# A nanobody against the KH domain of ribosomal protein uS3

An arginine projects from a helix beside an exposed β-strand in the type-2 KH domain of small ribosomal subunit protein uS3 from *Dehalococcoides mccartyi*. It offers a nanobody both a charged tip and a long stem to lean against. All structures and binding outcomes described here are computational estimates, and none has been measured.

Target sequence: LRKAISKKYVDAAISQVDIERQSNKVTVSVRTARPGIVIGRGGQRVDEMRHFLEDLIGKKVQLNIVEIS

Starting nanobody: QVQLQESGGGLVQPGGSLRLSCAASGFTFSTYAMSWVRQAPEKGLEWVSTISHDGTIIYYKDSVKGRFTVSRDNAKNTLYLQMNSLKPEDAAQYYCARNRRRGSGGPGGDFDLRGQGTQVTVSS

The predicted pose of the binder on its target:
Amino acid sequence: LRKAISKKYVDAAISQVDIERQSNKVTVSVRTARPGIVIGRGGQRVDEMRHFLEDLIGKKVQLNIVEIS
Amino acid sequence: QVQLQESGGGLVQPGGSLRLSCAASGFTFSTYAMSWVRQAPEKGLEWVSTISHDGTIIYYKDSVKGRFTVSRDNAKNTLYLQMNSLKPEDAAQYYCARNRRRGSGGPGGDFDLRGQGTQVTVSS
């Protein structure tokens, strides 16, 4: 799962991906120094990431974006 | 009348916990991303966290991730901030803010509405 995110979003400066699994959802936390790249214009890219992860995992996903300096 | 009202602040010891609430009224809460920001004495406003309109995407400043959890209840028009493992540097006036841009939001941002704030004090 971490490899899929890193491979698909190689340009997004992702430094860490943490995954917490629960019975009815999965929480994915993505750490980045460049959150604007992850978010994309109008938030389209971050919405696409959440849907991509939901399709891959088969469960509802809560996506956390952590801005590091 | 369009309004945000924060509550839940107080005095805690280091390592303690508080839960802040923000009651929204006068607008369609469920269409807006919402943010928590804070201001310590003689410092500028510091962004803490943003949650998307439907709660499925949350943005955190690295220094609070793992200690703070943002949530919302759109049926109750309420935004929440659960603060655990509080440190002296977290002491500040905490504000609930409505992001100008609807939908997913983002870290920091341009806010068009802010409440009066609630004080969080952490004493050693």

Residues are numbered sequentially along each chain, without an antibody numbering scheme. The nanobody pairs with the target strand through backbone hydrogen bonds from T56, I58, Y60 and D62 to target L63, I65 and E67, and D62 adds a salt bridge to target R31. In CDR2, T56 meets the projecting arginine, R50, while I57 and Y59 cover hydrophobic residues. CDR3 reaches the target's helices through S104 and P107.

Every substitution is in the nanobody. Each mutant is built on and compared with the running best, and its substitutions are carried forward only if it takes that place.

## The CDR2 strand and the neighbouring CDR3 loop

I57T+P107N is predicted to impair binding severely. Beforehand, I57 rests on target V46 and P107 on target P35 and I39; afterwards, the nanobody cannot be placed reliably. Polar side chains probably suit these hydrophobic surfaces poorly, although the two effects cannot be separated.

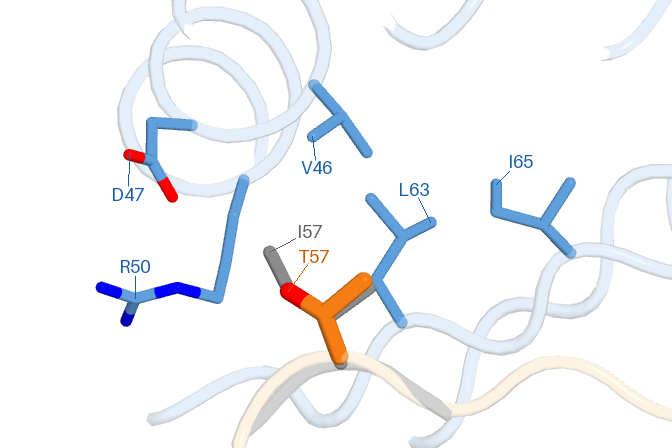
I57T, overlaid on the earlier pose, with the old side chain in gray, the new one in orange and target residues including V46 and R50 in blue. Only one of the repeated predictions is pictured each time, with dashes for its possible hydrogen bonds; the text counts only contacts that most of the models share.

With R102P, predicted affinity falls. Neither residue makes a lasting contact with the target, but framework Y60 loses its contact with target N64. Proline may act indirectly by restricting the shape of CDR3.

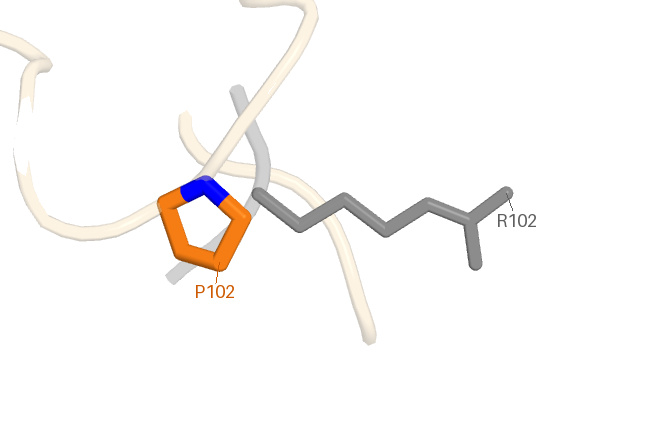
R102P, with no target residue near enough to be drawn.

G55A+T56I+I57F+Y59H makes the modelled interface deteriorate sharply. The original residues graze target Q62, hydrogen-bond to R50 and cover V46, I39 and I65. The mutant has no dependable binding geometry, and no single substitution can be blamed.

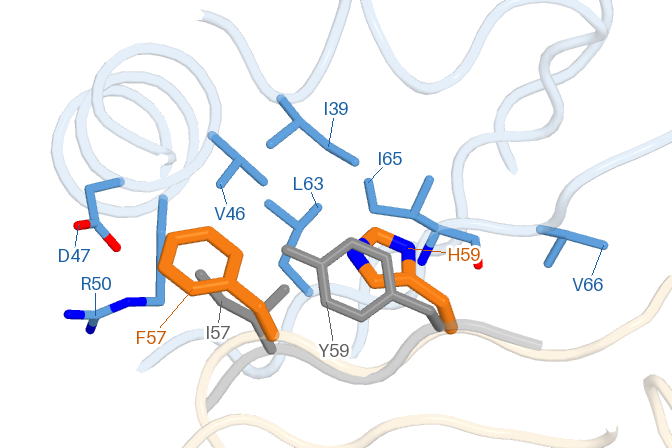
Y59H and I57F, overlaid on the earlier pose, near target I39, V46, R50 and I65.

I58W is predicted to be very harmful. Isoleucine lies against target Q62 while its backbone pairs with target L63 and I65. No convincing complex emerges with tryptophan, whose bulk may be too great for the middle of the paired strand.

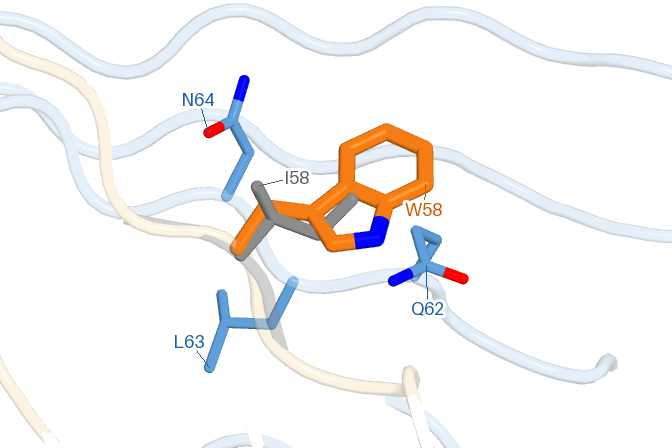
I58W beside target Q62, L63 and N64.

T56W is predicted to improve binding and gives the new running best. Threonine's hydrogen bond to target R50 disappears, but the indole still lies against that arginine and also reaches target K25, K60, V61 and Q62. The backbone bond to target L63 survives. A broad ring plausibly suits the long aliphatic stems of these lysine and arginine side chains.

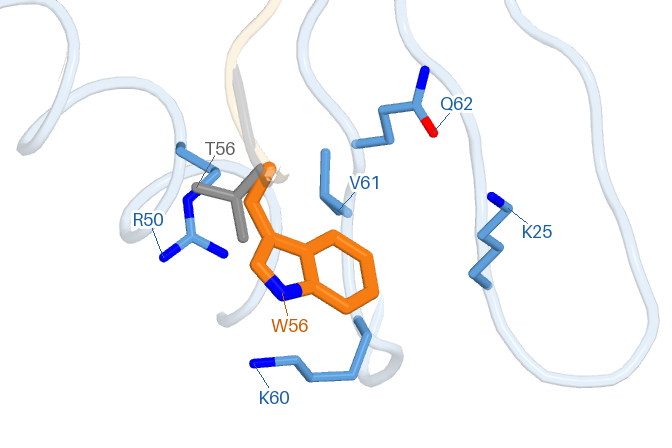
T56W among target K25, R50, K60, V61 and Q62.

## The helical face and the surroundings of the arginine

The modelled interface deteriorates with G105I. Isoleucine settles on target I39, which glycine only brushes, but P107 loses its own contact with I39 and S104 loses its hydrogen bond to target D47. The added contact appears to come at the expense of the surrounding loop.

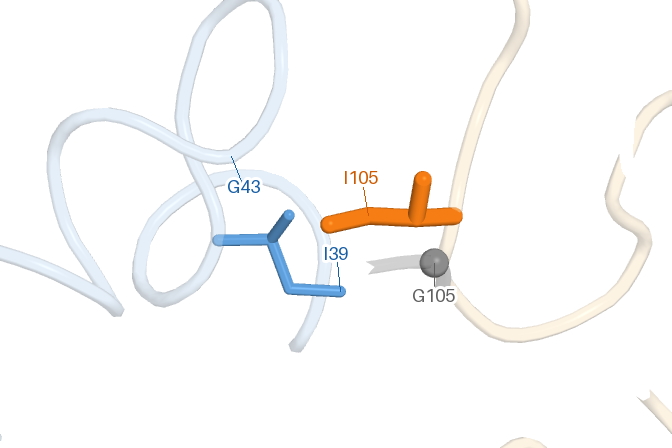
G105I near target I39 and G43.

Predicted affinity falls steeply with W56T+P107G. The tryptophan and the proline that covers target P35 and I39 are both removed, and the binding mode becomes uncertain. The starting design holds a defined position with T56 and differs only at residue 107, so proline probably matters, through its packing, its rigidity or both.

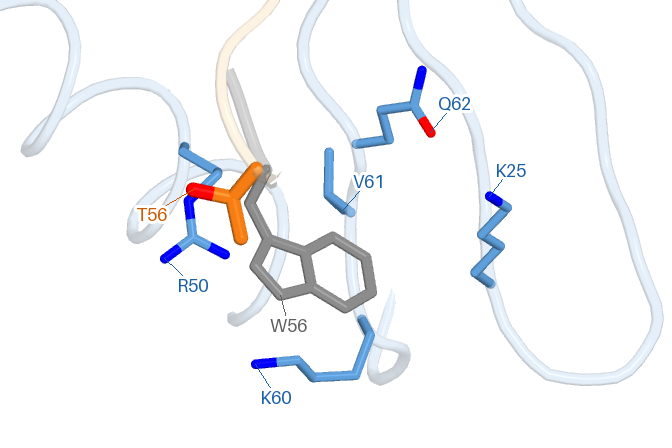
W56T, overlaid on the earlier pose, near target K25, R50 and K60.

W56F+S104H is predicted to be harmful. Phenylalanine keeps target R50 and K60 but no longer reaches K25, V61 or Q62. Histidine preserves serine's hydrogen bond to target D47 and also rests against it. The smaller ring at position 56 is therefore the likelier cause, though it is not tested alone.

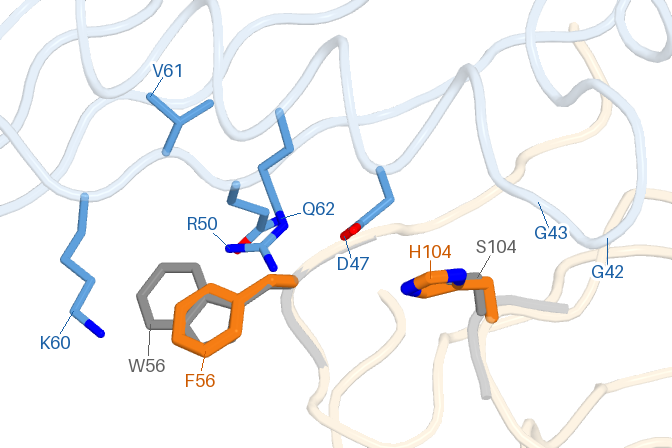
W56F and S104H with target residues including D47, R50 and K60.

H53D+W56T is predicted to impair binding greatly. Position 53 has no persistent target contact as either residue. Threonine regains its hydrogen bond to target R50, and both it and G55 form backbone hydrogen bonds to target Q62. These apparently cannot replace the indole's broad coverage, and the aspartate may carry an indirect cost of its own.

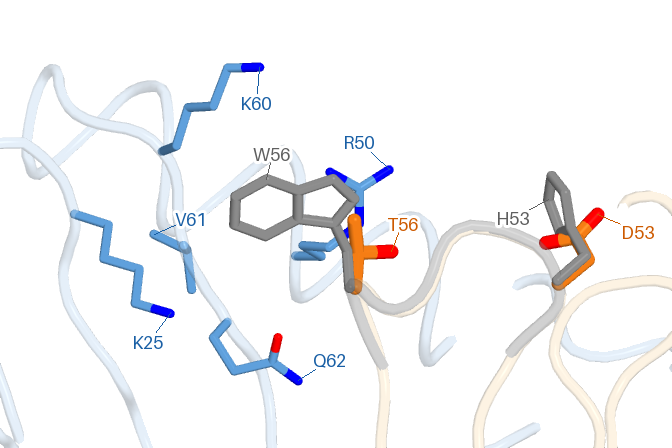
W56T and H53D with target residues including R50, K60 and Q62.

## The middle of the strand and the hydrophobic patch

With I58Q+S104Q, predicted affinity rises, and both substitutions join W56 in the running best. Q58 retains isoleucine's packing and backbone pairing while adding a hydrogen bond to target Q62, a natural partner for an amide. Q104 trades serine's bond to target D47 for contact with G43 and V46. Either change could supply the gain. In this design, W56 no longer reaches target K25.

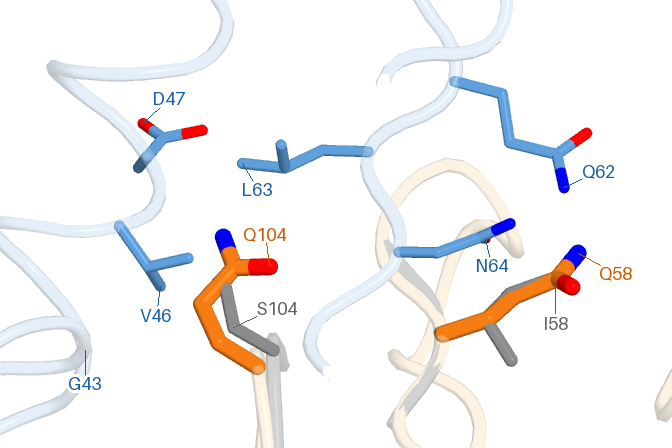
I58Q and S104Q with target residues including G43, V46, D47 and Q62.

Q58S+Y59M leaves predicted affinity essentially unchanged and is not carried forward. Serine keeps the backbone pairing but gives up target Q62, while methionine covers target I39 and I65 as tyrosine does. Nanobody W47, G55 and I57 gain contacts with target E67, Q62 and R50, respectively, whereas Y60, Q104 and P107 lose those with target N64, G43 and I39. The gains and losses may cancel.

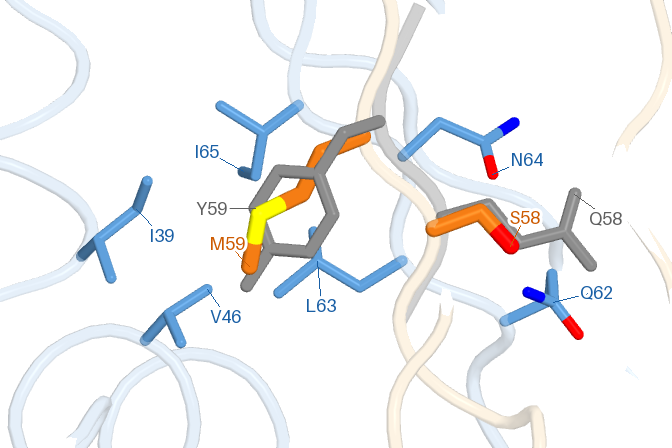
Q58S and Y59M near target I39, Q62 and I65.

W56S+I57M+Y59I+R101S is predicted to be highly damaging. R101 has no stable target contact to lose, but the other substitutions replace the ring against target R50 and the side chains over target V46, I39 and I65. Reshaping so much packing at once may explain why no reliable complex is obtained.

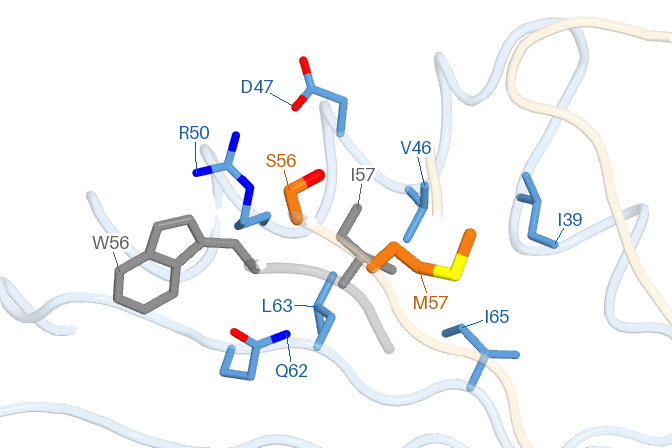
W56S and I57M near target V46, R50 and Q62.

Under H53W+W56T+Q58I+P107I, the modelled interface deteriorates drastically, and the nanobody's placement is unresolved. H53 has no steady partner beforehand. The remaining substitutions remove the indole at 56, the amide bonded to target Q62, and the proline that now touches target P35, I39 and E67. Any of these losses could contribute.

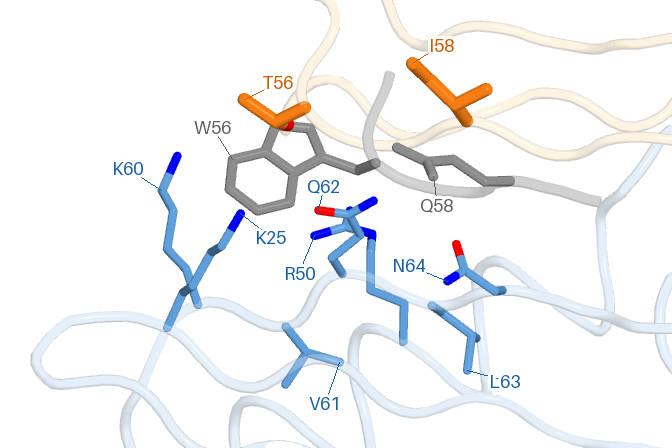
W56T and Q58I near target R50, K60, Q62 and N64.

I57T+Q104T lowers predicted affinity. T57 only skims target V46, R50 and L63, whereas isoleucine sits against V46. T104 loses target G43, keeps V46 and hydrogen-bonds to D47, while W56 recovers target K25. Thinner hydrophobic packing at 57 is a plausible cause, consistent with the earlier I57T mutant, although neither isolates it.

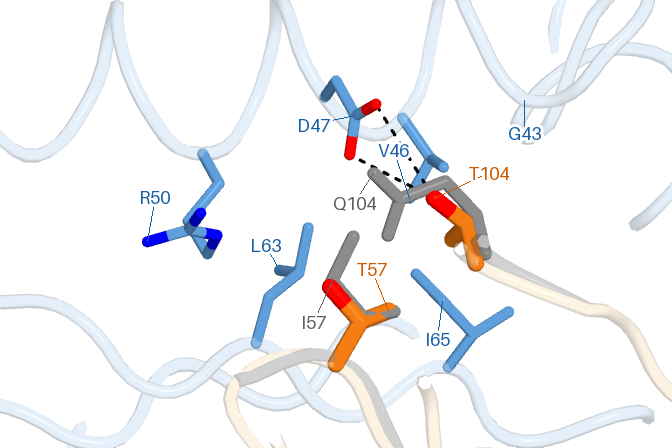
Q104T and I57T near target G43, V46, D47 and R50.

## Along the strand and its flanks

W56Y+Q58H+G105I+P107W brings a large fall in predicted affinity. Several contacts are added: H58 reaches target N64, I105 meets target I39, W107 extends proline's footprint to target I65, and D54 forms a salt bridge with target R50. However, Y56 keeps only R50 among tryptophan's packing partners, and Q104 leaves target G43 and V46. The added bulk seems not to compensate for the established contacts that are lost.

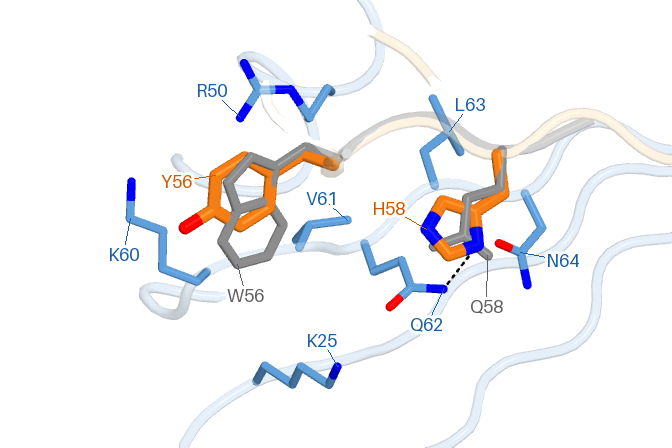
W56Y and Q58H near target R50, K60, Q62 and N64.

Y59D+G105S is predicted to impair binding heavily. Tyrosine covers target I39 and I65, and glycine only just reaches I39; the mutant yields no trustworthy arrangement. Placing a carboxylate against two isoleucines is probably costly, though serine may contribute.

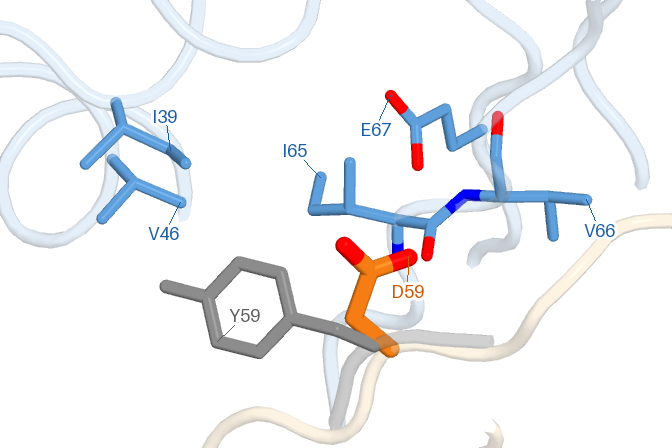
Y59D, overlaid on the earlier pose, near target I39, V46 and I65.

With H53W+Q58H+Y59F+G109L, the modelled interface improves, and all four substitutions are kept. H58 maintains the hydrogen bond to target Q62 and adds packing against N64. F59 covers target I39 and I65 without tyrosine's hydroxyl. D54 gains a salt bridge to target R50, while P107 loses target I39. Positions 53 and 109 make no steady contact before or after, so contacts do not explain any part they play. H58 and the salt bridge also occur in the W56Y mutant, so they do not ensure a gain.

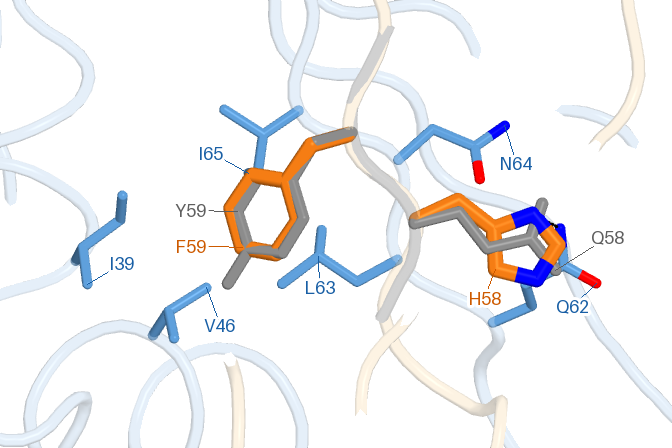
Q58H and Y59F near target I39, Q62, N64 and I65.

## The interface as a whole

This last mutant is the overall best. It carries H53W+T56W+I58H+Y59F+S104Q+G109L relative to the start, its interface is modelled with confidence, and its predicted binding is far better than that of the starting nanobody.

Final nanobody: QVQLQESGGGLVQPGGSLRLSCAASGFTFSTYAMSWVRQAPEKGLEWVSTISWDGWIHFYKDSVKGRFTVSRDNAKNTLYLQMNSLKPEDAAQYYCARNRRRGQGGPGLDFDLRGQGTQVTVSS

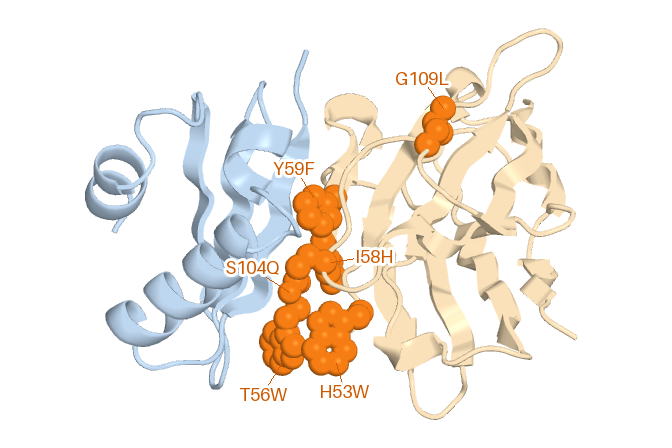
The final complex, with the target in pale blue, the nanobody in pale orange and side chains that differ from the start as orange spheres.

The predictions favor a binder that pairs its backbone with target L63, I65 and E67, supported by framework Y60, D62 and K65, which are never varied. The clearest side-chain preference is tryptophan at 56, spanning target R50 and K60 to Q62; it is the only gain traced to a single substitution. Position 58 appears to suit a medium-sized hydrogen-bonding partner for target Q62, such as glutamine or histidine. The patch formed by target I39, V46 and I65 favors isoleucine at 57 and a sizeable, largely nonpolar residue at 59, whether phenylalanine, tyrosine or methionine. In CDR3, the favored designs keep glycine at 105 and proline at 107, and accommodate glutamine at 104.

The predictions argue against tryptophan at 58, proline at 102 and isoleucine at 105, each tested alone. On the less direct evidence of combined substitutions, they also disfavor smaller residues at 56, threonine at 57, a negative charge at 59 and replacement of P107.